The target is the bifunctional transcriptional activator/DNA repair enzyme AdaA from Blautia: MDTAGKLVNSSHPRHARYHAQCVIALLLEDYFFTYDEKDPWNQMPSWLSELLLNMSKIENLQEGYEKMCELAPCSPSHLCRLLKQICGKTPTQYINQERLKYAVYLLAQTDREILDICECCGFSNVSHFYHLFREQFGVSPAKFRKTI

The starting design is a 93-residue minibinder: SKVARFEDFLEGSMGVLRESGGETDPRAILNRLKDNPDVQKFLDGLSLDERLMFIEIMVLYRDAIESGLSPDEAIEDVRQQVLDIAASVLARQ

This is the structural model for those sequences.
């Protein structure tokens, strides 16, 4: 018996609206208004911004932390410290968040199976992908796709 | 600046919704407009984060239409919701 069908019949439109507002707030904070550009003491070095731009390419995200360290002009420990200071994230946290954003894009834009999306984004463990996705977006990948 | 980019993104997003003919399904909106060169130019210029935000904007638009607003009313309601969220985020900084 499909309990999701019963929930659909009970009409939960506020769930989708609330979820969308939360994702928008996260993206505004994380992308458009990330770290105070008005405070010059927190400006990102040009090499780090270039590194993060390179990491946005899917082939680099698929390789993950090893690729990030390979591209960085400094030691892994220095990279970790600076990224934590400027972006509030470890390299692994940053990469996984970018992978999750890519997963959301694929969920919305394609009919690909969720397992395929997980692998395409570079996650090696499906259970970990589901955990991180729920932690970030509050719902499972399957439920996210249904509310789009 | 990032503020200027946000304003351009929001205005472009509202423009796409105006062209949607009242369609509320995000995938159907994108399919309906796939041959519109102005819309495609706008969408092609979006970063991944901006594409994600646009998807959620379309979800808010669907919610507004389903609550009984006309397309024009829904566009303005969604614009104001996004602006209110932006103001709240900026106030926390």
């Amino acid at each position: 018996m499909d309990t999701a069908g019963k929930l659909v019949n009970s009409s939960h439109p506020r769930h989708a609206r609330y979820h969308a507002q939360c994702v928008i707030a996260l993206l505004l904070e994380d992308y458009f208004f990330t770290y105070d550009e008005k405070d010059p003491w927190n400006q990102m070095p040009s090499w780090l911004s270039e590194l993060l731009l390179n990491m946005s390419k899917i082939e680099n995200l698929q390789e993950g932390y090893e690729k990030m360290c390979e591209l960085a002009p400094c030691s892994p420990s220095h990279l970790c410290r600076l990224l934590k200071q400027i972006c509030g994230k470890t390299p692994t946290q940053y990469i996984n968040q970018e992978r999750l954003k890519y997963a959301v894009y694929l969920l919305a834009q394609t009919d690909r199976e969720i397992l395929d999306i997980c692998e395409c984004c570079g996650f090696s463990n499906v259970s970990h992908f589901y955990h991180l996705f729920r932690e970030q977006f509050g719902v499972s990948p399957a439920k996210f796709r249904k509310t789009i | 600046s990032k503020v200027a980019r946000f304003e351009d993104f929001l205005e472009g997003s509202m423009g796409v919704l105006r062209e949607s003919g009242g369609e509320t399904d995000p995938r159907a909106i994108l399919n309906r407009l796939k041959d519109n060169p102005d819309v495609q130019k706008f969408l092609d210029g979006l970063s991944l984060d901006e594409r994600l935000m646009f998807i959620e904007i379309m979800v808010l638009y669907r919610d507004a239409i389903e609550s009984g607003l006309s397309p024009d009313e829904a566009i303005e309601d969604v614009r104001q919701q996004v602006l209110d969220i932006a103001a709240s985020v900026l106030a926390r900084q």

The site is mostly helical. Binder helices 1, 4 and 5 cover a hydrophobic patch formed by target I24, L27, L28, F32 and F33. Helix 4 also reaches target V104, Y105 and A108, while helix 2 sits near target D111 and I148.

Every structure and binding outcome here comes from computation, not experiment. Each mutant is made from and compared with the parent, the best design so far. Mutations always refer to the binder.

## L30Y+L90V

L30, in helix 2, grazes target Q109, and L90, in helix 5, rests on target F33. With L30Y+L90V, predicted binding is essentially unaffected, and the parent stays. Y30 still only brushes Q109, while V90 switches to target F32, which binder F9 leaves. The contacts seem reshuffled without a net gain.

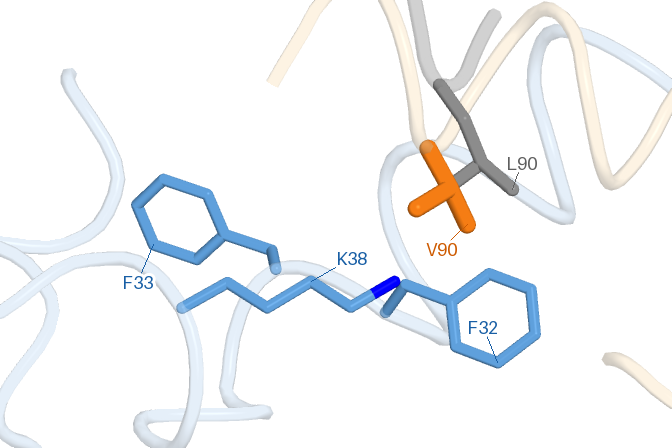
L90V is shown near target F32, F33 and K38, with the old side chain gray, the new one orange and target residues blue. These views use one predicted model apiece and draw its polar contacts as dashes; the text follows the consensus of the predictions, so the two can differ.

## L52A

L52, in helix 4, lies against target K101 and V104. The binder with L52A is a weaker predicted hit than the parent and is dropped. No reliable pose emerges, so its contacts are unknown, but alanine is probably too short to fill leucine's space.

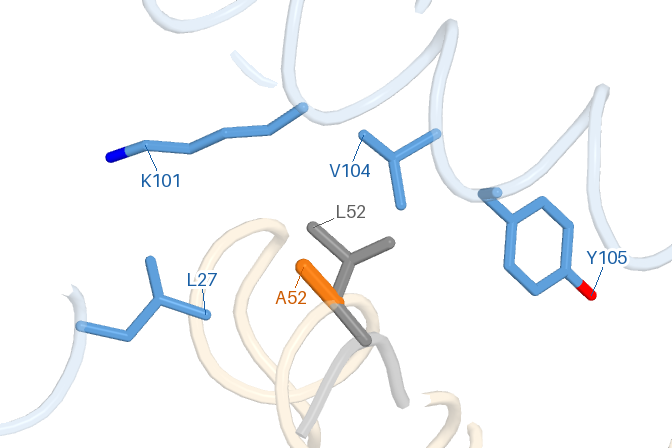
L52A is shown with target L27, K101, V104 and Y105.

## V59T+R62D

In helix 4, V59 touches target A16 and A20, and R62 hydrogen-bonds to the backbone of target T147 and I148. Once V59T+R62D is introduced, the binder is predicted to bind far more loosely, so neither mutation is kept.

The mutant cannot be placed with confidence. Threonine brings a hydroxyl to a nonpolar contact, and aspartate cannot donate arginine's hydrogen bonds. Either could be responsible.

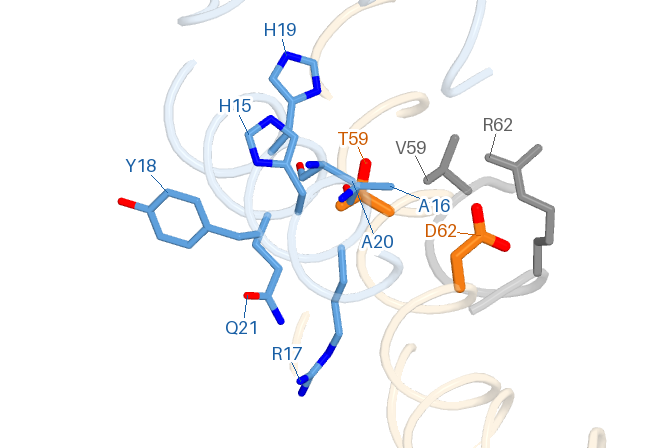
V59T+R62D is overlaid on the parent's pose, near target A16, R17 and A20.

## M53Y

M53, in helix 4, nestles among target I24, L27, L28 and F32. The M53Y complex is predicted to hold together far less tightly than the parent's, and methionine stays. There is no dependable pose to inspect, but a rigid, hydroxyl-tipped ring may not fit a hydrophobic hollow that accepts flexible methionine.

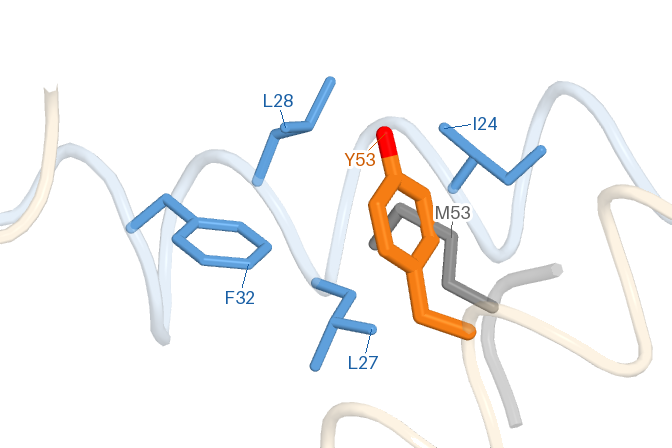
M53Y is shown among target I24, L27, L28 and F32.

## L30F+E56Y

L30 only skims target Q109, while E56, in helix 4, lies on target A20, V23 and I24. With L30F+E56Y, predicted binding improves greatly, and this mutant becomes the parent.

F30 now meets target Y105, A108 and Q109, and nearby binder R27 gains a backbone-to-backbone hydrogen bond with A108. Y56 keeps glutamate's neighbors but offers those nonpolar residues a ring in place of a charge. Both changes plausibly help, though this mutant cannot separate them.

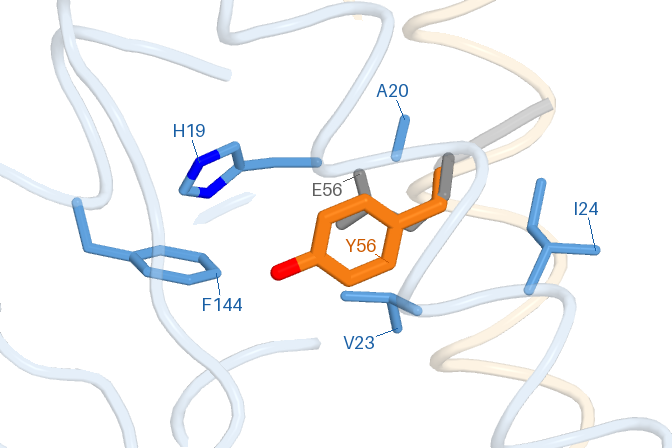
E56Y is shown with target A20, V23, I24 and F144.

## V59S

In the new parent, V59 contacts target A20 and I148. The binder with V59S is a weaker predicted hit, so valine remains. S59 makes only glancing contact with target A16 and A20. A smaller, polar side chain probably covers this nonpolar spot less well.

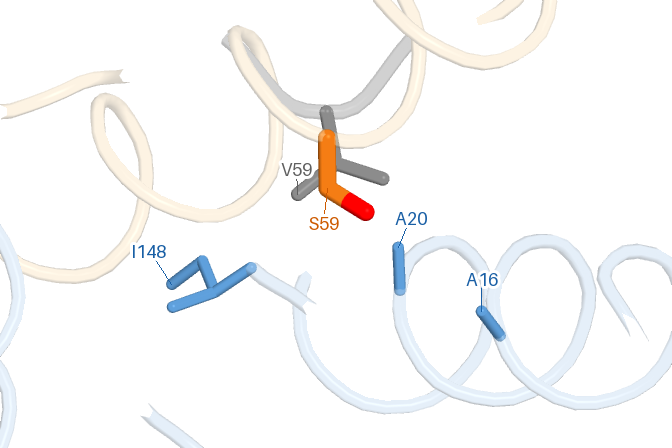
V59S is shown beside target A16, A20 and I148.

## R27K+Y56E

Besides its backbone bond to target A108, R27 in helix 2 forms a salt bridge with target D111 and touches Q109, T110 and the like-charged R145. Y56 covers target A20, V23 and I24. Once R27K+Y56E is introduced, the binder is expected to bind far more loosely, and the parent stands.

K27 retains the salt bridge but lacks the backbone bond, and E56 touches the same residues as tyrosine. The cost may come from the lost bond, from shielding a charge from water, or from both.

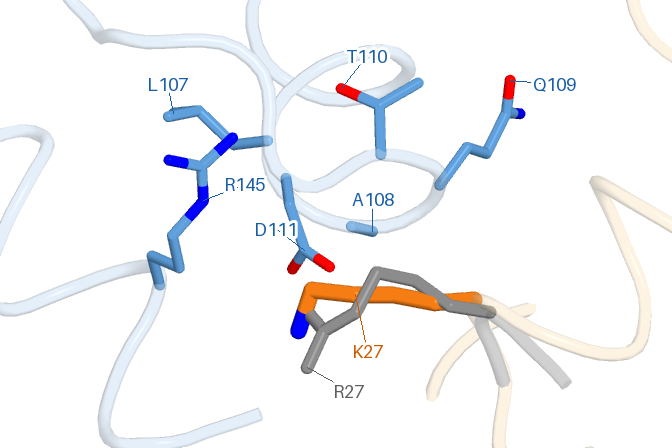
R27K is shown with target A108, Q109, T110, D111 and R145.

## I55L

I55, in helix 4, sits against target V104, Y105 and A108. The I55L complex is modelled as less tightly bound than the parent's, so isoleucine stays. L55 trades Y105 for target I148, and binder R27 loses its backbone bond to A108. Moving a side-chain branch may be enough to unsettle neighboring helix 2.

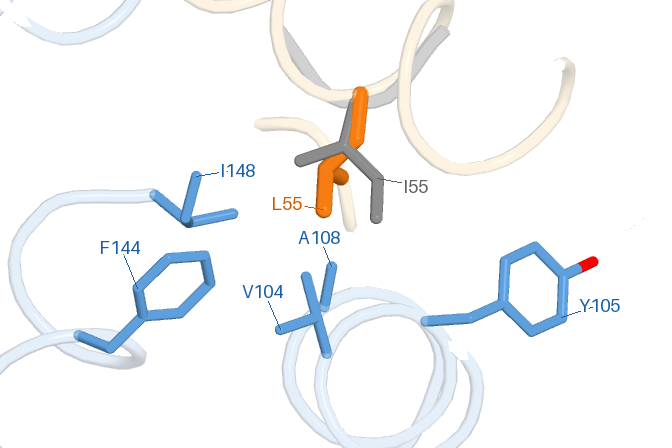
I55L is shown with target V104, Y105, A108 and I148.

## R27N+L52R

R27 engages the target from A108 to D111, and L52 now touches target L27 and V104. With R27N+L52R, predicted binding suffers badly, and both mutations are discarded.

N27 has no lasting target contact. R52 hydrogen-bonds to the backbone of target K101 and lies along K101, Y102 and Y105. The pose shifts, and binder F30 leaves target Y105 and A108. A new hydrogen bond apparently cannot repay the lost salt bridge and hydrophobic packing.

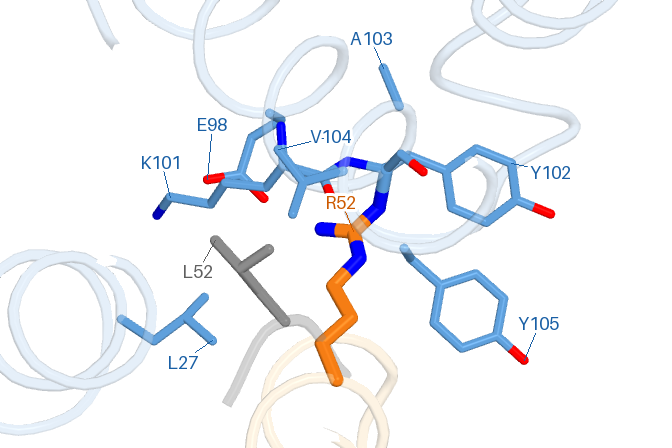
L52R is shown with target L27, K101, Y102, V104 and Y105.

## F30L+E50K

F30 spans target Y105, A108 and Q109. E50, in helix 4, hydrogen-bonds to target Y31 and touches F32. The binder with F30L+E50K is a far weaker predicted hit and is set aside. L30 hardly reaches Q109, and K50 just brushes Y31, without the hydrogen bond. Two separate parts of the interface thin out, and either may contribute.

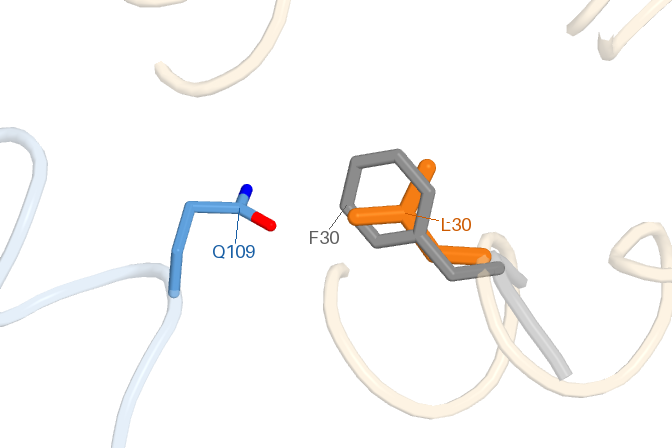
F30L is shown near target Q109, with the parent overlaid on the mutant's pose.

## F30L+S47D

F30 rests on target Y105, A108 and Q109, while S47, in the loop before helix 4, hydrogen-bonds to target Y31. Once F30L+S47D is introduced, the binder is predicted to bind far more loosely, leaving the parent in place.

L30 keeps only Q109, D47 finds no stable partner, and binder R27 loses its backbone bond. Removing the ring is a likely cost, but the missing bond to Y31 could also matter.

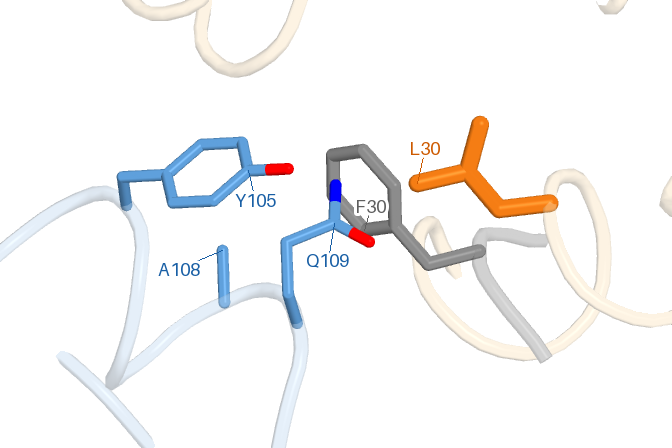
F30L is shown with target Y105, A108 and Q109.

## R51K

R51, in helix 4, leans on target Y105. The R51K complex is predicted to bind more tightly than the parent's, and the mutation is carried forward. K51 keeps both the positive charge and the Y105 contact, so the contacts do not explain the gain.

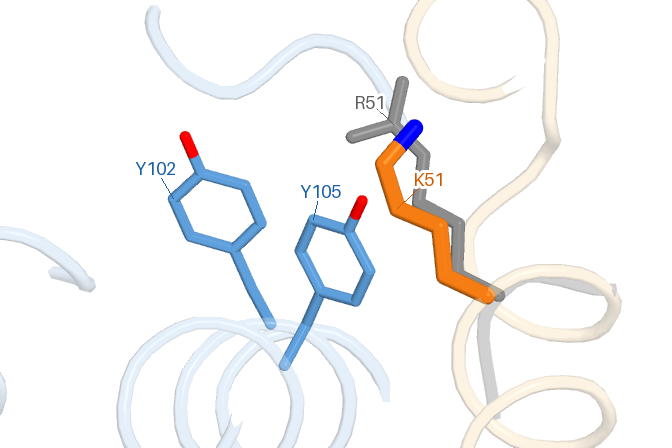
R51K is shown beside target Y102 and Y105.

## R27Q+F30L

R27 pairs with target D111 and bonds to the A108 backbone, next to where F30 covers target Y105, A108 and Q109. With R27Q+F30L, predicted binding suffers greatly, and the parent is retained.

Q27 touches A108 and hydrogen-bonds to the backbone of target T110, but the salt bridge is gone. L30 no longer reaches Y105. Losing the charge pair, the ring or both probably outweighs the new bond.

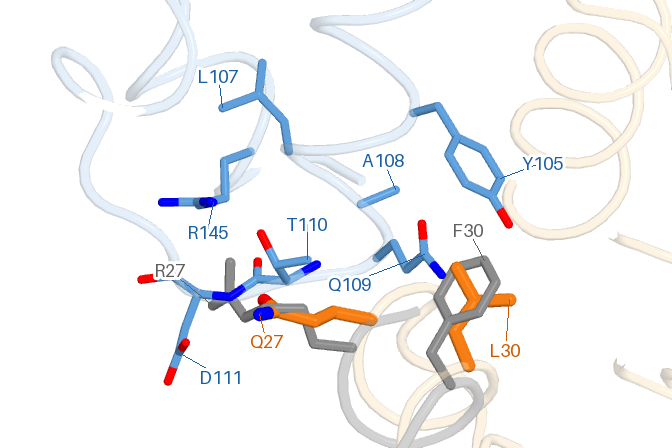
R27Q+F30L is shown with target Y105, A108, Q109, T110 and D111.

## L33A+S88A

Neither L33, in helix 2, nor S88, in helix 5, has a persistent target contact. The binder with L33A+S88A is a stronger predicted hit and becomes the parent.

The alanines do not engage the target either, but binder P26 gains contact with target A108, and binder I55 with target I148. Alanine favors helices, so the effect may be indirect, through how they settle. Neither mutation can be credited alone.

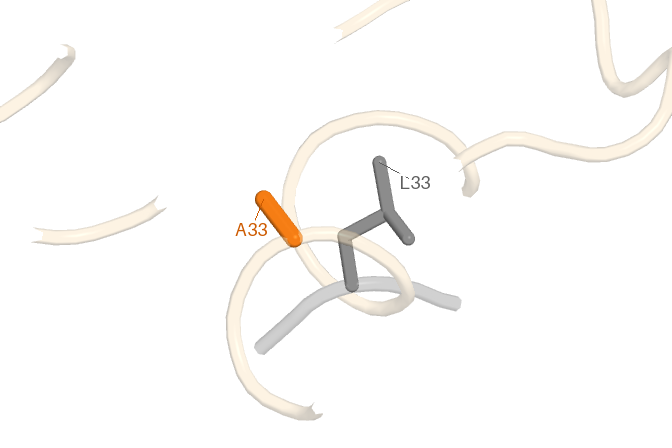
L33A is shown with no target residue close enough to draw.

## F30V

F30 still lies across target Y105, A108 and Q109. Once F30V is introduced, the binder is predicted to bind far more loosely, so phenylalanine stays.

V30 reaches only Q109. Binder P26 loses target A108 and I148, although helix 2 gains hydrogen bonds to target Q109 and T110. This single mutation isolates position 30 and suggests that hydrophobicity without the ring's reach is insufficient.

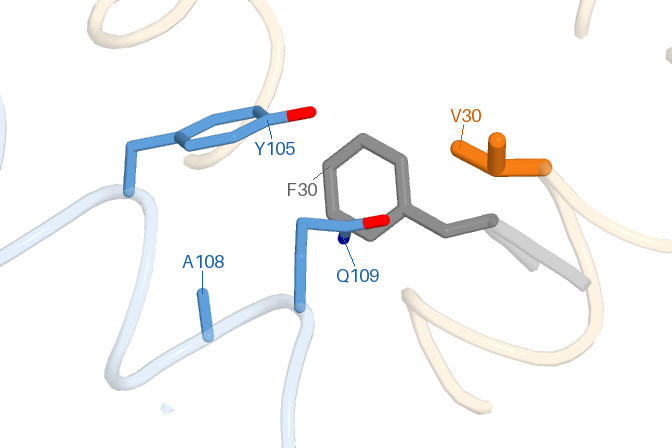
F30V is shown with target Y105, A108 and Q109.

## L48R+Y56W

L48, in helix 4, contacts target S56, E98, K101 and Y102. Binder Y56 touches target A20, V23, I24 and F144. The L48R+Y56W complex is predicted to be far less tightly bound than the parent's, and neither mutation is kept.

R48 exchanges its packing for a salt bridge with E98, close to the like charge of K101. W56 adds target V104 and I148, while binder P26 loses target A108 and I148. Charge repulsion or crowding by the larger ring could explain the decline.

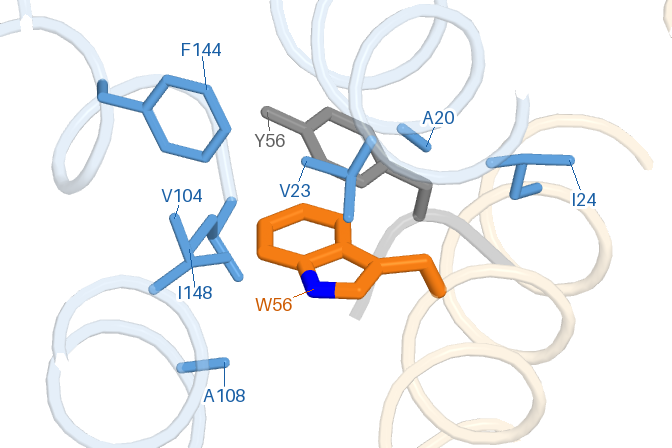
Y56W is shown with target A20, V23, I24, V104, F144 and I148.

## The final design and what the target wants

The best design carries L30F+L33A+R51K+E56Y+S88A. It is predicted to bind far better than the start, with a confidently modelled interface.

Its sequence is: SKVARFEDFLEGSMGVLRESGGETDPRAIFNRAKDNPDVQKFLDGLSLDEKLMFIYIMVLYRDAIESGLSPDEAIEDVRQQVLDIAAAVLARQ

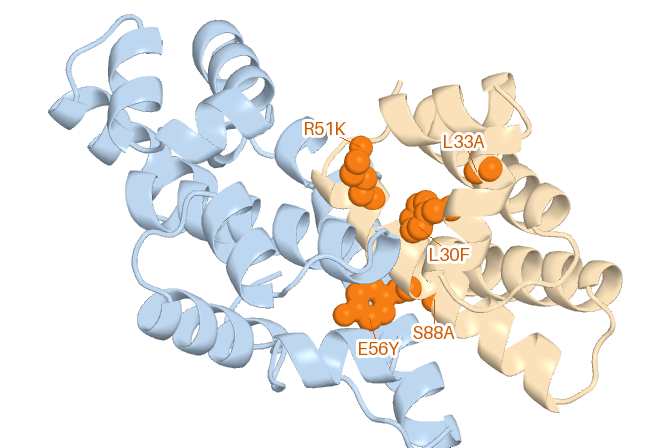
The final complex is shown with the target pale blue, the binder pale orange and the mutated side chains as orange spheres.

The predictions favor a hydrophobic face on binder helix 4: leucine at 52, flexible methionine at 53, isoleucine at 55 and valine at 59. Lysine is preferred to arginine at 51. On helix 2, they favor phenylalanine at 30 against target Y105, A108 and Q109. Tyrosine, tried there in an earlier background, does not make the same contacts.

Evidence from paired mutations is less certain. It supports tyrosine at 56 over target A20, V23 and I24, leucine at 48, and alanines at 33 and 88. It also supports a polar rim, with binder R27 meeting target D111, S47 and E50 meeting target Y31, and R62 meeting the target's C-terminal backbone.

The predictions disfavor shrinking positions 30, 52 or 59, placing tyrosine at 53, and combinations that put charge on the hydrophobic face, even when they add a hydrogen bond or salt bridge.